# Substitutions at the interface between a nanobody and CyaY

The target was the bacterial iron-sulfur cluster assembly protein CyaY.

Target sequence: MNDNEFNELADATLTQIETALERSGADLDFAMVSDSVLEIEFADRSKIIVNRHDAAKEIWVAARSGGFHYRWDGSCWQDTRSEEELMAALSRLISEQAREPVLLS

Starting nanobody sequence: ELQLVESGGGLVQAGGSLTVSCAASGDIGRILNMGWSRQAPGKERELVAEIFINGAINYADTVKGRFTISRDNAKNTLYLQMNSLKPEDTAMYYCAAYVLSGTRIKDHWGQGTQVTVSG

In silico complex, binder last:
Amino acid sequence: MNDNEFNELADATLTQIETALERSGADLDFAMVSDSVLEIEFADRSKIIVNRHDAAKEIWVAARSGGFHYRWDGSCWQDTRSEEELMAALSRLISEQAREPVLLS
Amino acid sequence: ELQLVESGGGLVQAGGSLTVSCAASGDIGRILNMGWSRQAPGKERELVAEIFINGAINYADTVKGRFTISRDNAKNTLYLQMNSLKPEDTAMYYCAAYVLSGTRIKDHWGQGTQVTVSG
């Protein structure tokens, strides 16, 4: 995957996540704090940070439970260690940190 | 420009301990992640440990339970405490920082510090 393909895919993915958060109805504050970084803030002031990493061609997620790296496999973003899909992982991590069910679809 | 300087490497016997450190100076910006990677001769560079801006930590399986990463935000210094060292841990250890500069994240790497574990 070349740099332009990654840039377009990562931009689309961050937009997808924002849209899913809006549709989820969850009582969460979230914002793109730059073109590369989405911050999600929870009621207890903790955060999940989602950022793109251009050199690695990955999406990184920092949540209370840990830090995770996602790589495009040709059809979806997969955790480089567990192979969990990004949107499923975010739903799980956000639900854990919010202490209530949140589904990103 | 951000500069990363590693120190604390050296020769240590198997089973021993060593701490390496990485001082960040210059135009620091907003550091999203700092970490340690290592490269042994003839091998690819591999991630050893990383710490994210929110405090989340990740370790390679090969060092989990033996190595501890920590960060002093006041000094902008990253540490790696290495215990129960094995000859297989022999490598050049590099500090990396991933910094939000304007709208993009940029990678910064130090020149490395050598850790040699003799059996």
């Amino acid at each position: 995957m070349n740099d332009n393909e990654f840039n377009e895919l990562a931009d689309a993915t961050l937009t997808q996540i924002e849209t899913a958060l809006e549709r989820s109805g969850a009582d969460l504050d979230f914002a793109m704090v730059s073109d590369s970084v989405l911050e999600i803030e929870f009621a207890d002031r903790s955060k999940i940070i989602v950022n793109r990493h251009d050199a690695a061609k990955e999406i990184w997620v920092a949540a209370r439970s840990g830090g995770f790296h996602y790589r495009w496999d040709g059809s979806c973003w997969q955790d480089t260690r567990s192979e969990e899909e990004l949107m499923a992982a975010l739903s799980r991590l956000i639900s854990e940190q919010a202490r209530e069910p949140v589904l990103l679809s | 420009e951000l500069q990363l300087v590693e120190s604390g490497g050296g020769l240590v016997q198997a089973g021993g301990s060593l701490t390496v450190s990485c001082a960040a100076s210059g135009d620091i910006g907003r550091i999203l992640n700092m970490g340690w990677s290592r490269q042994a001769p003839g091998k690819e560079r591999e991630l050893v440990a990383e710490i994210f801006i929110n405090g989340a930590i990740n370790y390679a399986d090969t060092v989990k339970g033996r190595f501890t990463i920590s960060r002093d935000n006041a000094k902008n210094t990253l540490y790696l405490q290495m215990n129960s060292l094995k000859p297989e841990d022999t490598a050049m250890y590099y500090c990396a920082a991933y910094v939000l500069s304007g709208t993009r994240i940029k990678d910064h790497w130090g020149q490395g510090t050598q850790v040699t574990v003799s059996g």

Every structure described here, and every gain, loss or lack of change in binding, was computed rather than measured.

## CDR2 and CDR3 around target W60 and A62

Round 1 tried F52E in the binder's CDR2, where the phenylalanine lay against target W60, A62 and G67. With the starting design as the baseline, F52E lowered predicted affinity. The variant could not be placed reliably on the target, perhaps because a charged carboxylate was a poor replacement for a ring covering a largely nonpolar patch.

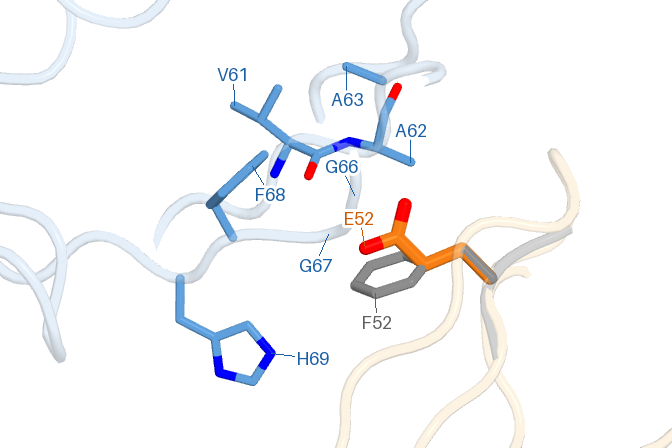
F52E laid onto the earlier design's pose, with the old side chain in gray, the new one in orange and target residues, including A62, G67 and H69, in blue. Only one of the repeated predictions is pictured each time, with dashes for its possible hydrogen bonds; the discussion ignores those that don't recur across predictions.

Round 2 made I53V at a binder residue that only grazed target I49. Binding was expected to hold about level, and the starting design remained the running best. Valine grazed I49 too, suggesting that the missing methyl group had contributed little.

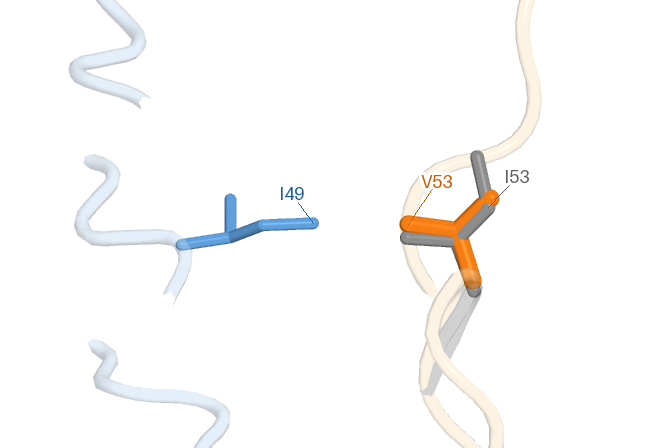
I53V beside target I49.

Round 3 introduced Y98F/D107E in CDR3, where binder Y98 rested on target H53 and W60 and binder D107 hydrogen-bonded to H53. Taking on this pair meant a predicted loss of binding, and it was dropped. Phenylalanine kept both ring contacts, while glutamate lost the hydrogen bond and merely brushed target H53 and A55. The longer acid may have fitted poorly, but neither substitution was tested alone.

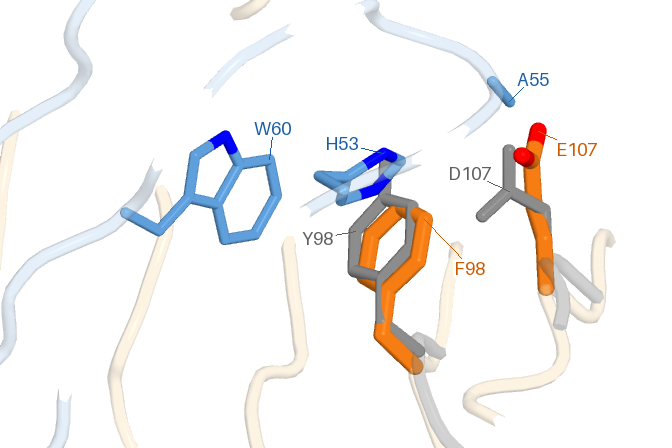
Y98F/D107E with target H53, A55 and W60.

Round 4 tested N54V, replacing a binder asparagine that touched target A62 and hydrogen-bonded to its backbone. Against the running best, modelled affinity fell. Valine sat against target I49 and A62; elsewhere, binder N58 gained a hydrogen bond to the target G67 backbone, and binder Y59 lost its backbone bond to target R81. Nonpolar contact probably could not make up for the amide's hydrogen bond, and asparagine stayed.

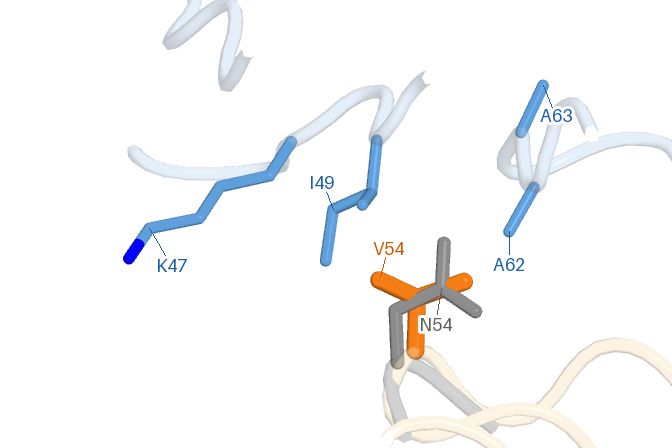
N54V among target K47, I49, A62 and A63.

## CDR2 along target G66, G67 and R81

Round 5 made N58Y, where the binder's asparagine had hydrogen-bonded to target R81. The model expected binding to rise, and this variant became the running best. Tyrosine lay against target G67 and R81, and binder I57 gained a backbone-to-backbone hydrogen bond with G67. Salt bridges from binder R30 to target E39 and from binder D61 to target R81 disappeared. A broad ring can lie close against glycine and along arginine, and that fit apparently outweighed the lost charge pairs.

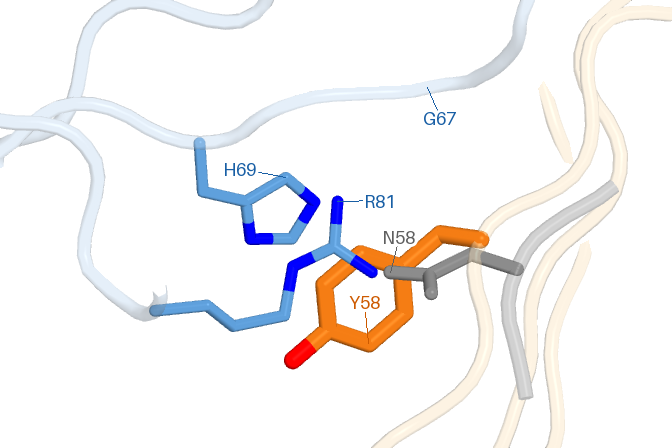
N58Y with target G67, H69 and R81.

Round 6 tried A56L at a binder alanine nestled against target A62 and G66. Adopting it would have brought a large loss of predicted binding. No dependable pose emerged. The alanine sat close to the target's main chain, where there was probably no room for leucine.

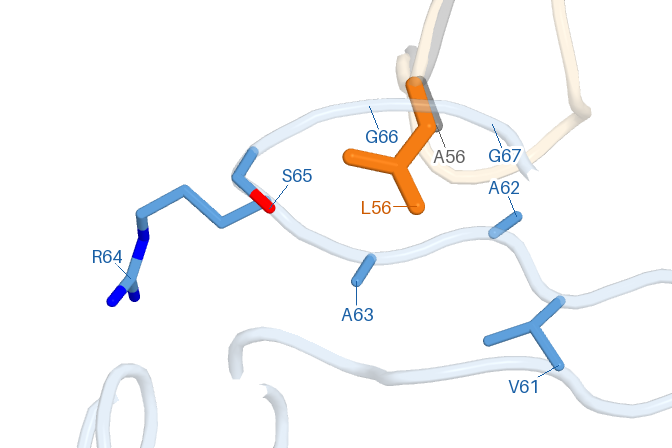
A56L laid onto the earlier design's pose, beside the target stretch from V61 to G67.

## The surface formed by target W60 and H53

Round 7 made N33L in CDR1, where the binder's asparagine touched target W60. Relative to the running best, computed affinity dropped sharply, and the substitution was discarded. The model found no convincing placement for the variant. Leucine often suits a tryptophan neighbour, but its branched, nonplanar end may have crowded this spot.

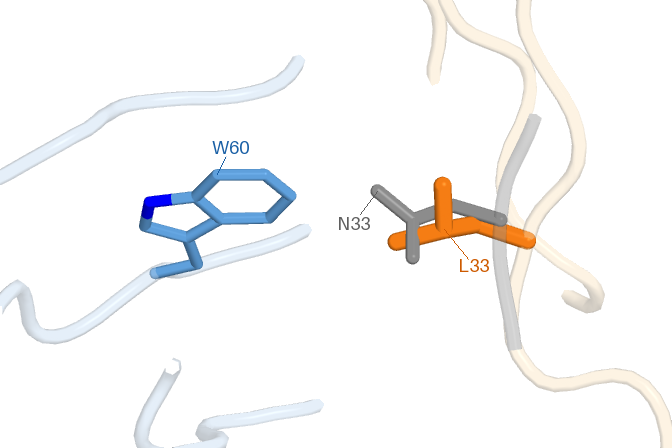
N33L beside target W60.

Round 8 tested F52N, again replacing the binder ring that covered target W60, A62 and G67. Binding was expected to fall steeply, so phenylalanine stayed. The bound arrangement was uncertain here too. Since a neutral amide and an acid had both fared badly, loss of the large nonpolar ring seemed a better explanation than charge alone.

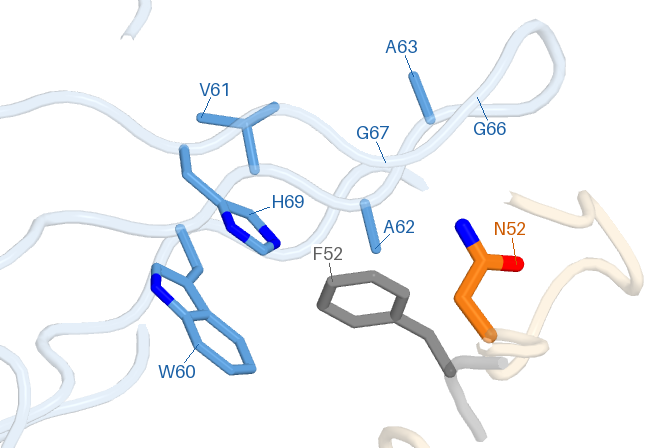
F52N with target W60, A62, G67 and their neighbours.

Round 9 introduced D107G, removing the binder side chain that hydrogen-bonded to target H53. The predicted result was a large loss of binding, and aspartate was retained. There was no trustworthy pose to inspect, although glycine could have loosened CDR3 as well as removing the bond.

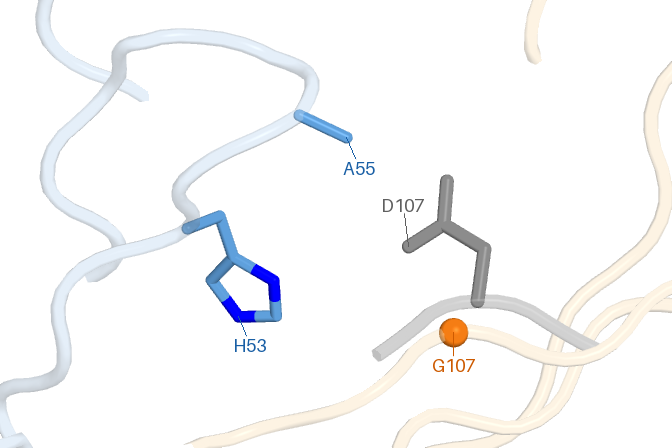
D107G near target H53 and A55.

Round 10 combined Y98F/V99A. Binder Y98 rested on target H53 and W60, whereas binder V99 had no persistent target contact. With the running best as the baseline, the pair raised predicted affinity, and both substitutions were carried forward.

Binder F98 kept the same partners, and A99 made no lasting contact. Binder L47, in the framework, now reached target W60, while binder F52 lost touch with target G67. Subtle repacking around the tryptophan may have helped, but neither substitution could be given the credit alone.

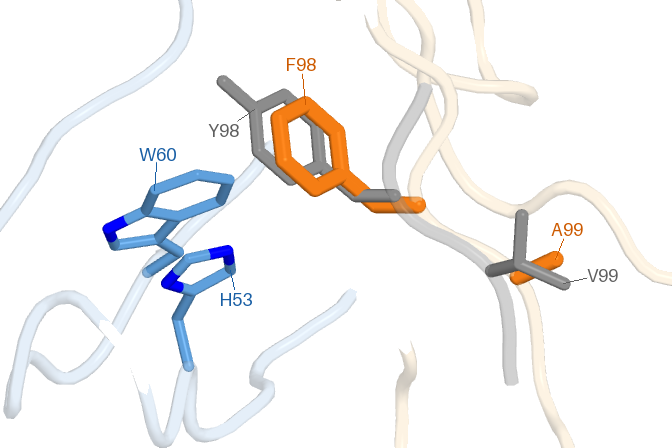
Y98F/V99A with target H53 and W60.

Round 11 made the reversions Y58N/F98Y. At this point binder Y58 contacted target G67, H69 and R81, and binder F98 contacted target H53 and W60. The model expected binding to fall a long way, and the running best stood.

Binder N58 hydrogen-bonded to target R81 again, and Y98 kept the ring contacts. Binder E50 and F52 gained packing against target H69 and G67, respectively, but binder L47 and E50 left target W60, and binder I57 lost its backbone bond to G67. This variant was simply the starting design plus V99A, so that alanine appeared insufficient by itself to account for the gains.

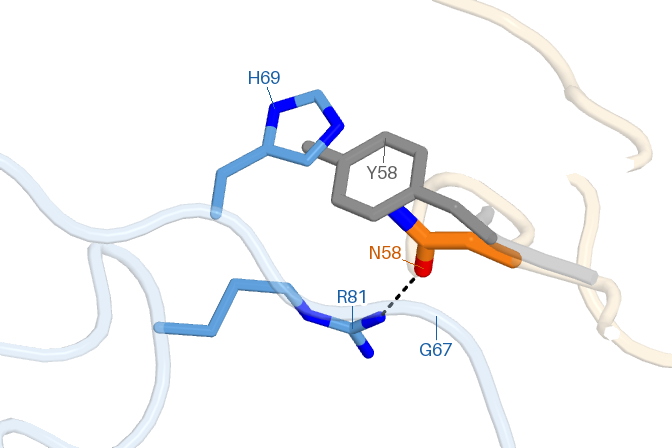
The Y58N substitution with target G67, H69 and R81.

## CDR3 beside target S36 and R52

Round 12 tried I105V, shortening a binder side chain that lay against target S36 and N51. Accepting it would have meant a large loss of modelled binding. Valine only skimmed target S36, V37 and R52. Binder F52 regained target G67, but binder L47 and E50 lost target W60, and binder Y58 lost target H69. The same trimming had been harmless at binder position 53; here the isoleucine's reach may have helped seat the wider interface.

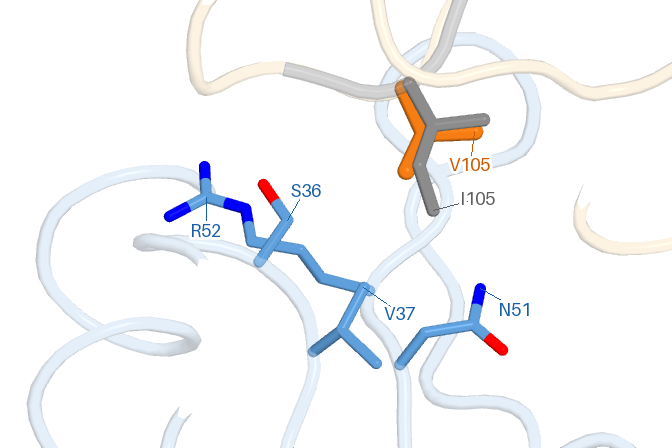
I105V among target S36, V37, N51 and R52.

Round 13 made R104K. The binder's arginine formed a salt bridge with target D54 while lying near the similarly charged target R52. Compared with the running best, predicted affinity was far lower, and arginine stayed. Lysine lost the bridge and just grazed target S36, and the distant contacts shifted as in round 12. Positive charge alone seemed insufficient in this setting, perhaps because lysine lacks arginine's broad hydrogen-bonding head.

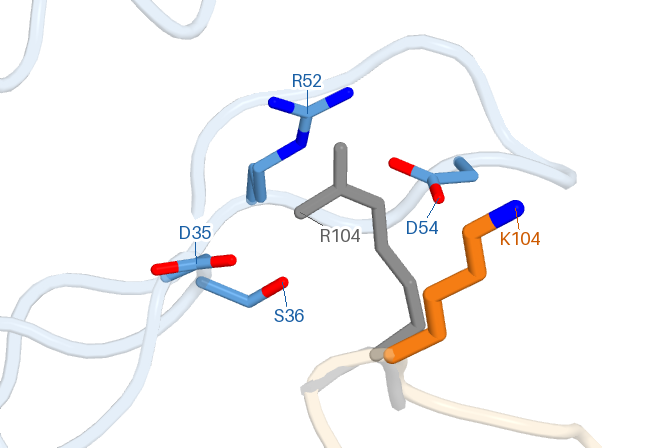
R104K with target D35, S36, R52 and D54.

## CDR2 against target K47 and I49

Round 14 tested N54Y/I57L. Binder N54 hydrogen-bonded to the backbones of target K47 and A62 and touched target I49, while binder I57 shared a backbone bond with target G67. Binding was expected to fall greatly, and neither substitution was kept.

Tyrosine hydrogen-bonded to target K47 and lay against K47 and I49, but the asparagine's backbone bonds were gone. Leucine preserved the bond to target G67. Binder F52 also regained G67, and binder L100 lost target S34. Together with N54V, this suggested that the small amide mattered, though a cost from I57L could not be excluded.

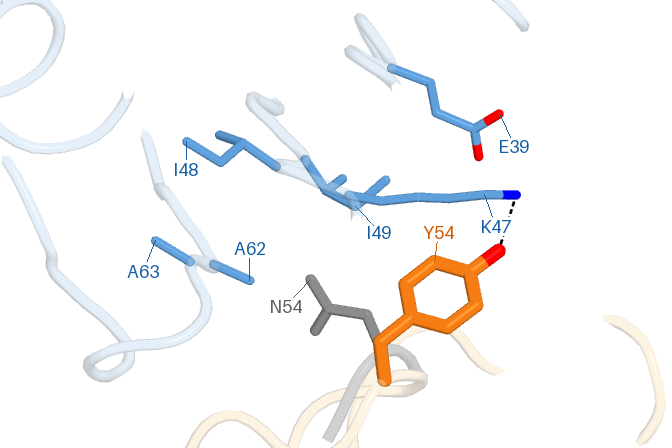
The N54Y substitution with target K47, I49, A62 and nearby residues.

## From target R52 and H53 across to W60

Round 15 paired R104K/D107T. Binder R104 bridged to target D54 near target R52, and binder D107 hydrogen-bonded to target H53. Taking on both left predicted binding about the same, so the running best was unchanged. Lysine remained near R52 without the salt bridge, and threonine had no stable target contact. Because R104K alone had been so costly, threonine apparently compensated, in a way the contacts did not explain. Neither the bridge nor the H53 bond could therefore be called indispensable.

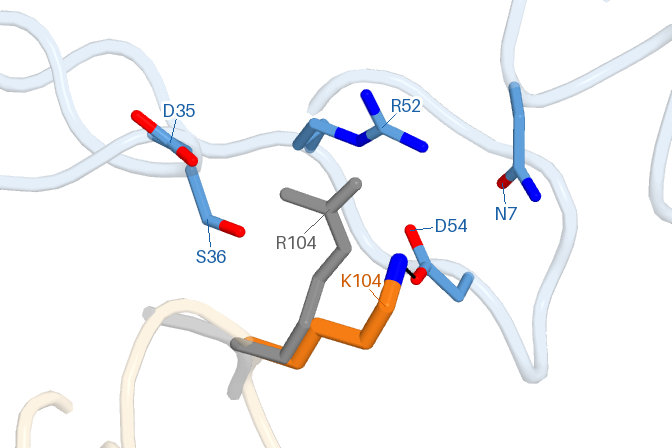
The R104K substitution with target N7, D35, S36, R52 and D54.

Round 16 tried N33A at the binder asparagine that touched target W60. Against the running best, it raised predicted affinity and was carried forward. Alanine made no consistent target contact, while binder F52 regained target G67. Given the opposite result with leucine, a smaller residue probably left more room for the neighbouring rings to settle.

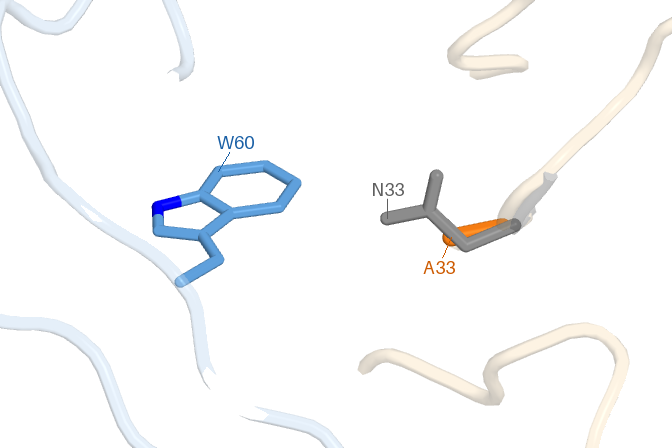
N33A beside target W60.

## The interface as a whole

The best design overall carried N33A/N58Y/Y98F/V99A. Its predicted binding was far better than that of the starting design, and its interface was modelled with confidence.

Final sequence: ELQLVESGGGLVQAGGSLTVSCAASGDIGRILAMGWSRQAPGKERELVAEIFINGAIYYADTVKGRFTISRDNAKNTLYLQMNSLKPEDTAMYYCAAFALSGTRIKDHWGQGTQVTVSG

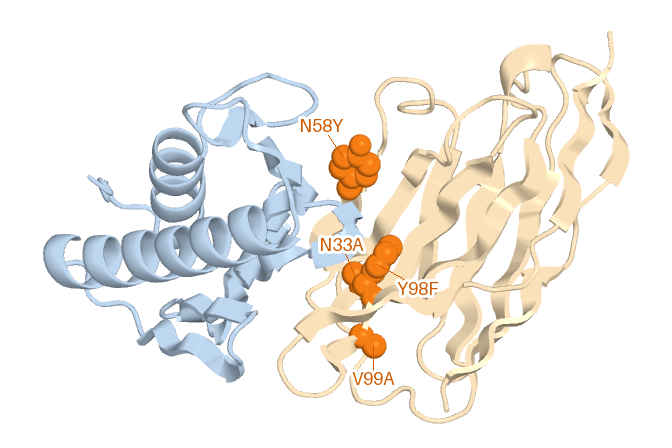
The final complex, with the target in pale blue, the binder in pale orange and the side chains that differ from the start as orange spheres.

The predictions favored a binder with aromatic side chains at three positions: F52 over target W60, A62 and G67, Y58 along target G67, H69 and R81, and F98 against target H53 and W60, the last having helped in combination with A99. Beside these rings they favored small residues, with alanine at binder positions 33 and 56. They also favored asparagine at binder position 54, bonding to the target backbone, and the full length of binder I105 against target S36 and N51. Binder R104 and D107 were best considered together, since lysine with threonine did about as well, whereas R104K or D107G alone did much worse.

The changes to avoid, by these predictions, were polar replacements for binder F52, leucine-sized bulk at 33 or 56, valine and possibly tyrosine at 54, and shortening at 105. Overall, the modelled surface of CyaY rewarded close-fitting rings with room to settle, even at the cost of some salt bridges.